Side-chain replacements in a nanobody directed at a fungal deaminase domain

The target was a CMP/dCMP-type deaminase domain-containing protein from the leotiomyceta fungi, and the sequence used may represent a single domain of it.

Target sequence: MVQPNGPSKQGASEPSGLTPLTPAQLDQGASRCLALQASAQDLHLKRPFVAILLAPDNETQLMSSLSLSHVRHAECELARNAADNYSWDYLAGCTMVSTWEPCAMCAGTIYWAHIGRLVYIASEKTLQQLTGQGNSENLTLDLPCRQIFDAGQSKVEVIGPLTEGWEEKVAEDSRRYWSKHG

The site comprised a helical face running from S31 to L43, the adjoining loop bearing H44 and K46, and a strand from L62 to L66, together with nearby residues. The binder was a nanobody (VHH), numbered here sequentially along its chain.

Starting sequence: EVQLVESGGRLVRTGGSLRLSCAASGFTSSPTLMGWFRQAPGKEREVVAAILPLDGMPDHADFVKGRFTISRDNAKNTVYLQMNSLKPEDTAVYYCAAYVLVLERPGKAEKYWGQGTQVTVSS

Folding the sequences together gives this model.
């Protein structure tokens, strides 16, 4: 089997690197991601999209990213940087947590980075409701990330949107930005 | 005690250069986000540049792109603002800010400000 720029064959495409997230670990990841989004809005002139990368222990934050431009999305930039710094086998046990559901571009990048799990807090549908149709700051592309992952030969575990008020917290925190730009 | 100490502000001629520093101390954990704001007399405080801890890329307000560069020395917990091609409209008090996760309030970050450092650009 031919591997792209990845680790040894022993570790390639195996799903066994993931440890189940506990409810406390899920809440902690979501909390960190929301805090980063809130902080970024005060200091950053870009859209309120952020992502973090968690180590296989589901607790240690390895990296974080935020949206840098219309084509340099938080999830894409994080996935690319992760692939540059960590082996395929290691990333298969890692989790990306994003405040918003990744677009199709970002889903493809997550897939090729071999990041084993994606948690997203708020859905693309909710984002579309906040931004409105035809918003020049975010002309959303309606292709769910799960469709991208389901087309791949490697598995990416997907959790989201989150319940217990998490989606609402992310959406409410983002409302300040979109009310000004919508 | 949490402290952000800015330094480097002074009088400089149009076209000149200046480097501001912001030393962070007393934090129990590294800030999640740091940046520079400025406030000219009679104007609202505005963001100049921001940087994510560790692996984030720097970002700059449009009005300073190509002239100012934010950077961070993680070992020193210090953030810098290199200011080139200075103009009279860059005259302002420059403030460092840092955001830190508040352990008691998941999903929230506490904002800290420095005291500010005056930059004056003369003709």
């Amino acid at each position: 089997m031919v591997q792209p720029n990845g680790p040894s064959k022993q570790g390639a495409s195996e799903p066994s690197g993931l440890t189940p997230l506990t409810p406390a670990q899920l809440d902690q990841g979501a909390s960190r991601c929301l805090a980063l989004q809130a902080s970024a809005q005060d200091l950053h002139l870009k859209r309120p999209f952020v992502a973090i990368l968690l180590a296989p222990d589901n607790e240690t934050q390895l990296m974080s990213s935020l949206s840098l431009s219309h084509v340099r999305h938080a999830e894409c930039e994080l996935a690319r940087n992760a692939a540059d710094n960590y082996s395929w086998d290691y990333l298969a046990g890692c989790t990306m947590v994003s405040t918003w559901e990744p677009c199709a571009m970002c889903a493809g990048t997550i897939y090729w980075a071999h990041i084993g799990r994606l948690v997203y807090i708020a859905s693309e549908k909710t984002l579309q409701q906040l931004t409105g149709q035809g918003n020049s700051e975010n002309l959303t592309l309606d292709l769910p990330c799960r469709q991208i992952f389901d087309a791949g030969q490697s598995k990416v575990e997907v959790i989201g949107p989150l319940t217990e008020g998490w989606e609402e917290k992310v959406a409410e925190d983002s409302r300040r930005y979109w009310s000004k730009h919508g | 005690e949490v402290q952000l100490v800015e330094s480097g502000g002074r009088l400089v001629r149009t076209g000149g250069s200046l480097r501001l520093s912001c030393a962070a101390s007393g934090f129990t954990s590294s800030p999640t986000l740091m940046g520079w704001f400025r406030q000219a007399p009679g104007k609202e405080r505005e963001v100049v540049a921001a940087i994510l801890p560790l692996d984030g890329m720097p970002d700059h307000a449009d009005f300073v792109k190509g002239r100012f560069t934010i950077s961070r020395d993680n070992a020193k917990n210090t953030v810098y603002l290199q200011m080139n091609s200075l103009k009279p409209e860059d005259t302002a008090v420059y403030y460092c800010a840092a955001y830190v996760l508040v352990l008691e309030r998941p999903g929230k970050a506490e904002k800290y400000w420095g005291q500010g450092t005056q930059v004056t650009v003369s003709s």

Binding was never measured, and all structures and outcomes described here were computational predictions. Each design was made from the running best and compared with it.

The first design, Y to F at position 99 in CDR3, was predicted to bind worse. Y99 had rested against target S39, D42 and L43 and hydrogen-bonded to D42. The variant could not be placed reliably, but phenylalanine lacks only the hydroxyl, which suggested that this bond mattered.

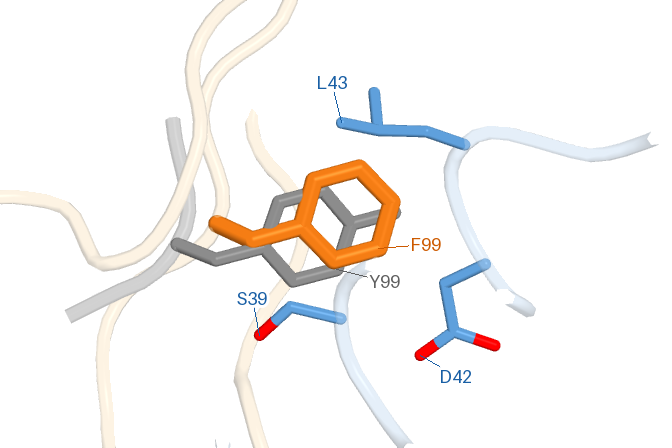
Y to F at position 99, with the old side chain in gray, the new one in orange and target S39, D42 and L43 in blue. These views use one predicted model apiece and draw its polar contacts as dashes; only those that persist from model to model count as bonds in the text.

Replacing G with F at position 107, also in CDR3, weakened the modelled interaction. The glycine backbone had formed a hydrogen bond with target S31. The new binding geometry was uncertain, although a bulky ring might obstruct so close an approach to the helix.

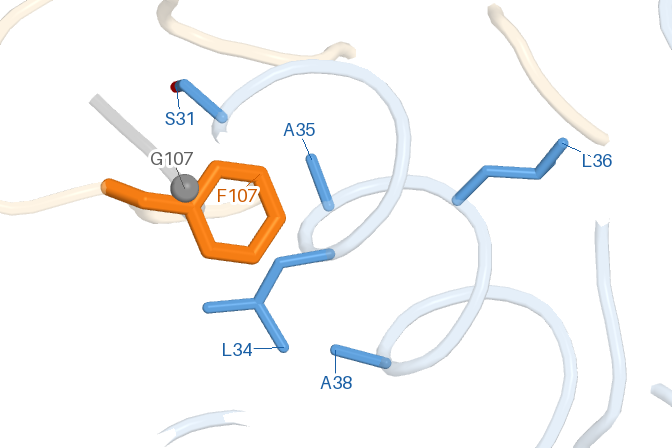
G to F at position 107, laid onto the earlier pose beside target S31, L34 and A35.

With D to R at position 59 in CDR2, the ranking hardly moved. The aspartate had made a hydrogen bond to target H44 and a salt bridge to K46, whereas the arginine lay against L45, L66 and L68. Contacts along its long side chain may have offset the lost polar interactions.

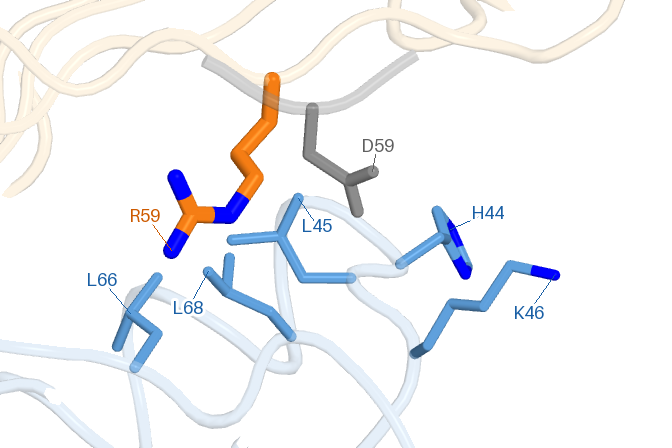
D to R at position 59, with target H44, L45, K46, L66 and L68.

The replacement of L with Y at position 52 in CDR2 ranked lower. The leucine had sat against S65 and L66 of the target strand. No dependable pose emerged for tyrosine, whose ring was possibly too large for this space.

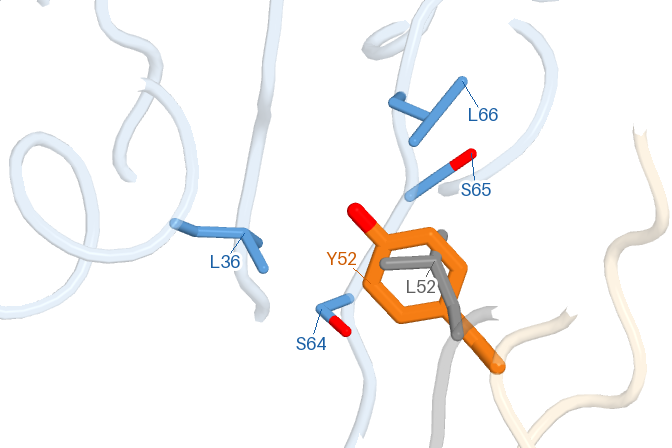
L to Y at position 52, with target L36, S64, S65 and L66.

L to I at position 52 left predicted binding about the same, and leucine was retained. Isoleucine has similar size and hydrophobicity, but its placement was too uncertain to show whether the contacts with target S65 and L66 survived.

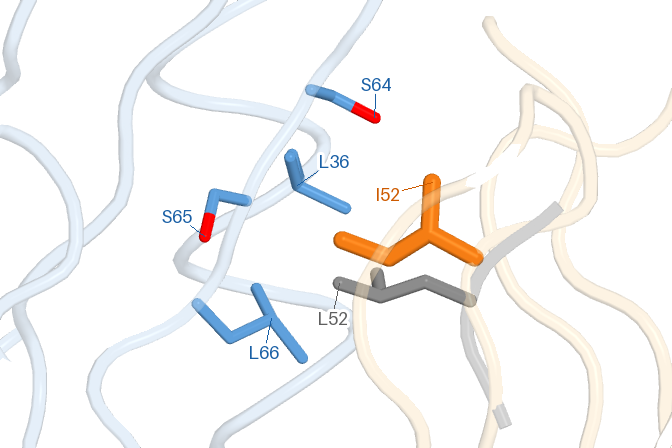
L to I at position 52, near target L36, S64, S65 and L66.

Changing Y to Q at position 99 was predicted to weaken binding. Glutamine can donate a hydrogen bond but has no ring to lay against target S39 and L43. Without a reliable structure, it could only be inferred that polarity alone was insufficient.

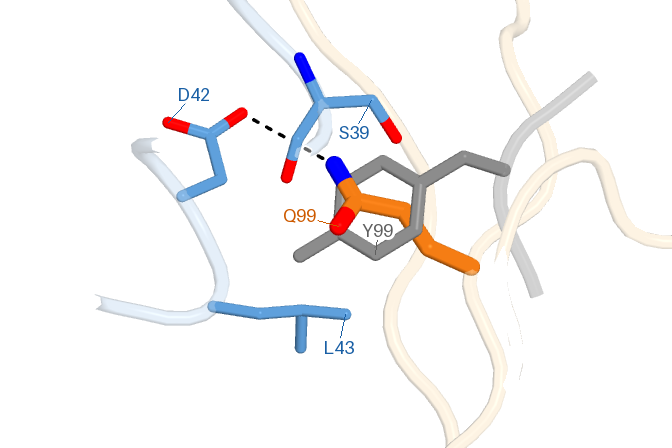
Y to Q at position 99, with target S39, D42 and L43.

The design carrying D to N at position 55 in CDR2 ranked higher and became the running best. The aspartate had only grazed target M63 and N81, while the asparagine settled against M63 and hydrogen-bonded to the backbone of S64. A neutral amide, able to donate as well as accept hydrogen bonds, probably suited the strand better than a carboxylate. Binder L54 also gained contact with target Q61, although binder D59 lost its interactions with H44.

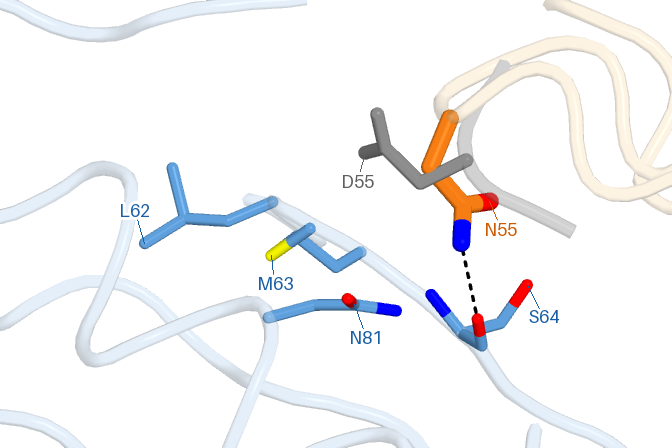
D to N at position 55, with target L62, M63, S64 and N81.

On this background, G to T at position 107 was predicted to bind worse. The fate of the backbone hydrogen bond to target S31 could not be established. As with phenylalanine, the added side chain may have crowded the helix or disfavored a loop conformation accessible to glycine.

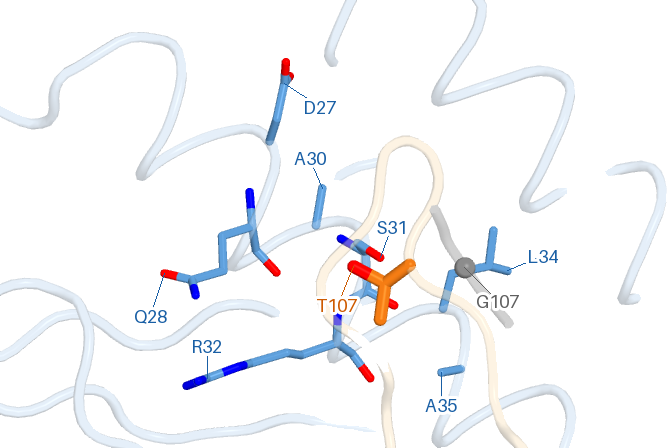
G to T at position 107, laid onto the earlier pose beside target Q28, S31, R32 and A35.

The modelled interaction became much weaker with L to N at position 52. In the running best, the leucine lay along target S64, S65 and L66. The variant had no trustworthy pose, but a polar amide would plausibly be a poor substitute for this nonpolar packing.

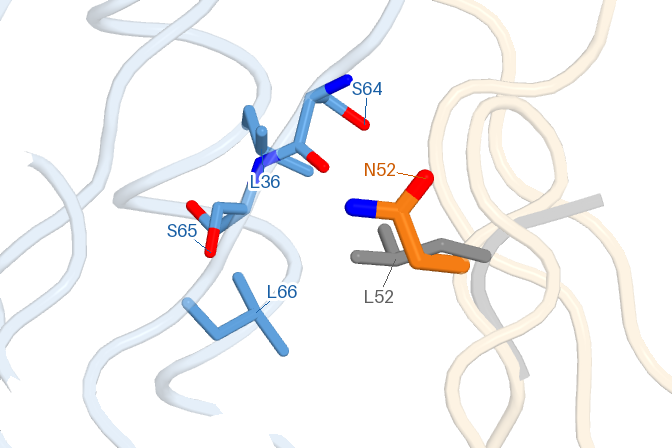
L to N at position 52, laid onto the earlier pose beside target L36, S64, S65 and L66.

P to N at position 106 in CDR3 ranked lower. The proline had leaned on target W166, and the arrangement with asparagine remained unresolved. The replacement may have cost both a favorable ring-to-ring contact and some loop rigidity.

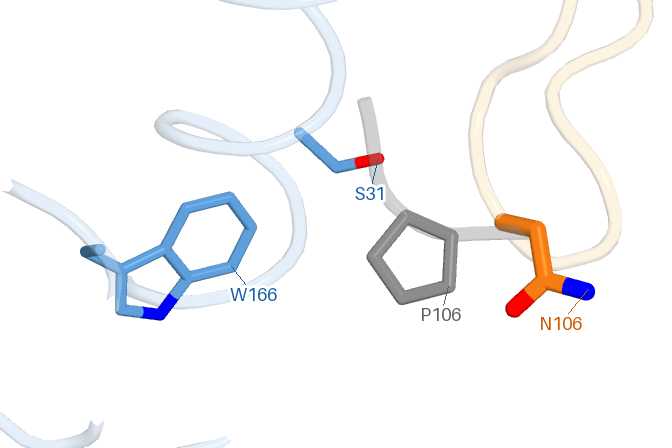
P to N at position 106, with target S31 and W166.

In CDR1, T to S at position 32 made no appreciable difference to predicted binding and was not kept. Both residues merely brushed target L36, so the threonine methyl group appeared to contribute little.

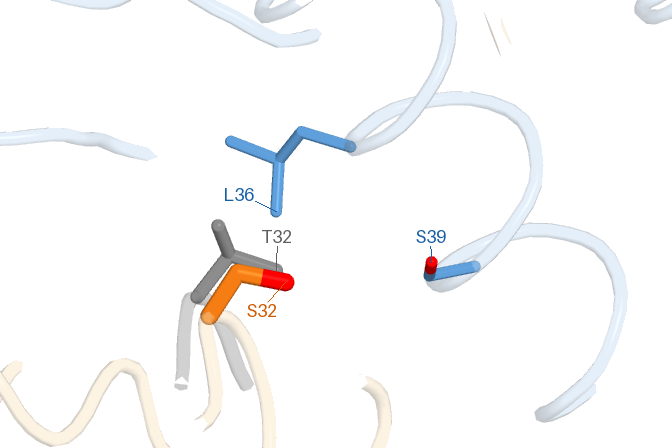
T to S at position 32, with target L36 and S39.

Replacing L with T at position 101 in CDR3 was predicted to strengthen binding greatly, and this design became the running best. The leucine had contacted target R32, whereas the threonine met both R32 and A35. Its shorter side chain may have fitted more closely against the helix, although this modest change in contacts did not fully explain so large an effect. Elsewhere, binder L54 reached target M63, and binder K65 came back near the like-charged target K46.

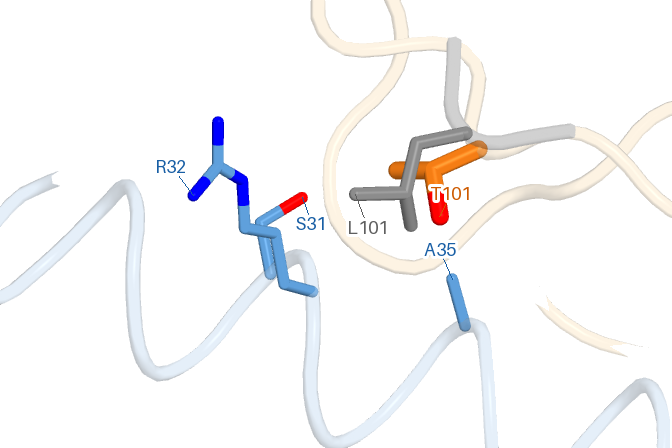
L to T at position 101, with target S31, R32 and A35.

P to A at position 58 in CDR2 strengthened the modelled interaction and was carried forward with N55 and T101. Either residue made only marginal contact with target L68, and binder V47 and D59 lost their contacts with target L43 and L45, respectively. The contacts therefore did not explain the gain; relief of proline's backbone constraint was one possibility.

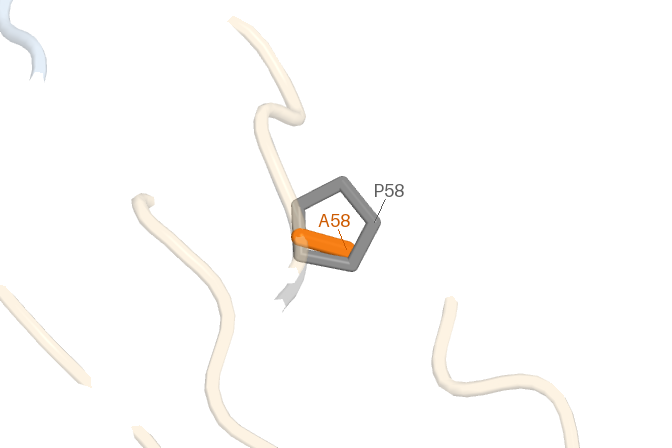
P to A at position 58, with no target residue close enough to be drawn.

The design with Y to I at position 99 ranked far lower. Isoleucine still touched target S39 and L43 but lost all interaction with D42, and the nanobody shifted. Binder T32 gained contact with target L36 and a hydrogen bond to S64, while binder L33, L52 and L54 parted from S39, S65 and Q61, respectively. The tyrosine thus seemed to help orient the whole binder.

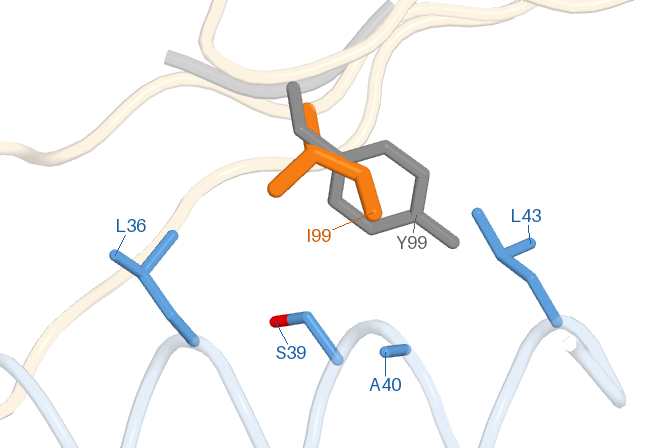
Y to I at position 99, with the old binder laid onto the new pose beside target L36, S39, A40 and L43.

When L to I at position 52 was made in the current running best, predicted binding was essentially unchanged, and leucine stayed. Both isomers contacted target S65 and L66, consistent with a preference for an aliphatic side chain of this size regardless of its branching.

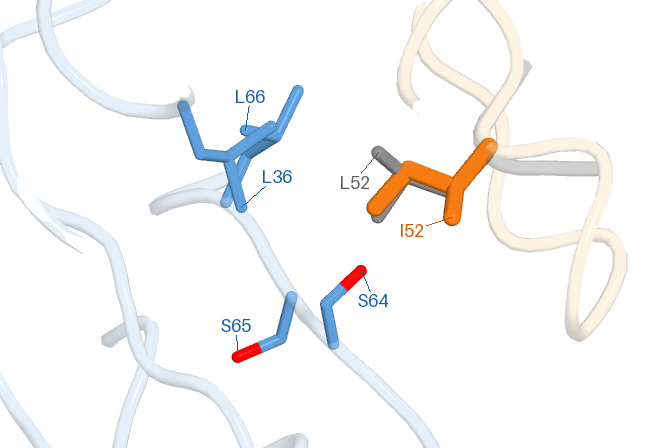
L to I at position 52, beside target L36, S64, S65 and L66.

L to M at position 103 in CDR3 ranked about level with the running best and was not adopted. The leucine had skimmed target S31 and R32, whereas the methionine reached Q28, and binder L52 gained contact with target S64. These additions apparently brought little net benefit.

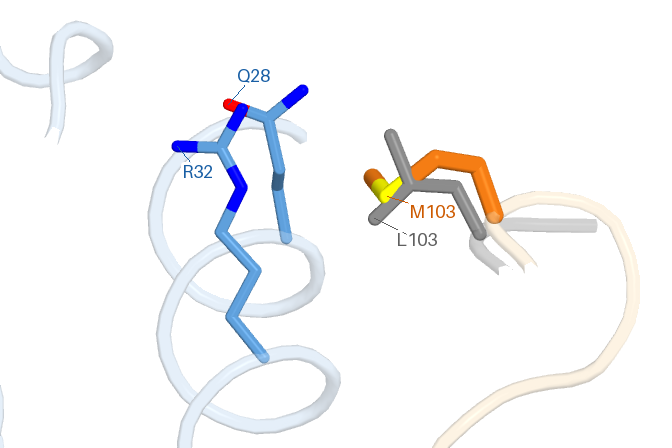
L to M at position 103, with target Q28 and R32.

With Y to V at position 99, the nanobody was predicted to bind far worse. Valine kept contact with target S39 and L43 but not D42. The pose shifted as it had with isoleucine, bringing binder T32 onto target L36 and S64 and costing binder L33, L52 and L54 the same contacts. A short hydrophobic side chain seemed unable to supply the reach and hydrogen bond of tyrosine.

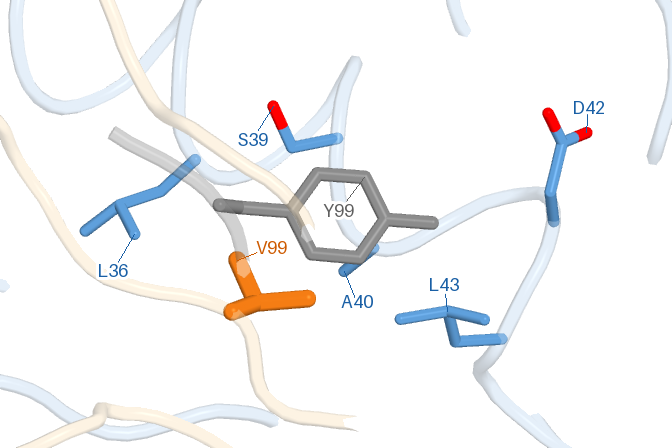
Y to V at position 99, with target L36, S39, A40, D42 and L43.

The best design overall combined D to N at position 55, P to A at position 58 and L to T at position 101. It ranked far above the starting design, and its interface was predicted with confidence.

Final sequence: EVQLVESGGRLVRTGGSLRLSCAASGFTSSPTLMGWFRQAPGKEREVVAAILPLNGMADHADFVKGRFTISRDNAKNTVYLQMNSLKPEDTAVYYCAAYVTVLERPGKAEKYWGQGTQVTVSS

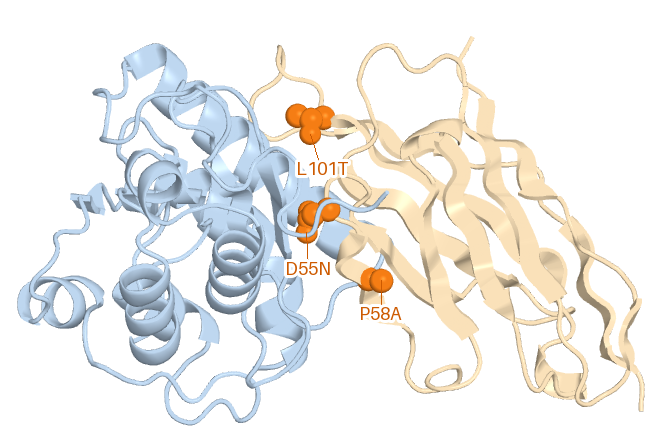
The final complex, with the target in pale blue, the binder in pale orange and side chains differing from the start as orange spheres.

Against the target helix, the predictions favored tyrosine at binder position 99, spanning S39 and L43 and hydrogen-bonded to D42, and a compact threonine at 101 beside A35. They also favored proline at 106 against target W166 and glycine at 107 next to S31. Binder L33 and F37 covered target L43, and binder K111 formed a salt bridge with D42, although these positions were not varied.

Along the target strand, the predictions favored leucine or isoleucine at binder position 52 and a neutral amide at 55 bonded to the S64 backbone, with binder L54 and M57 adding nonpolar contacts. Alanine was preferred to proline at 58, while positions 32, 59 and 103 tolerated the replacements tried. The changes to avoid, by these predictions, were loss of the tyrosine ring or hydroxyl at 99, an added side chain at 107, asparagine in place of proline at 106, and a bulky aromatic or polar residue at 52.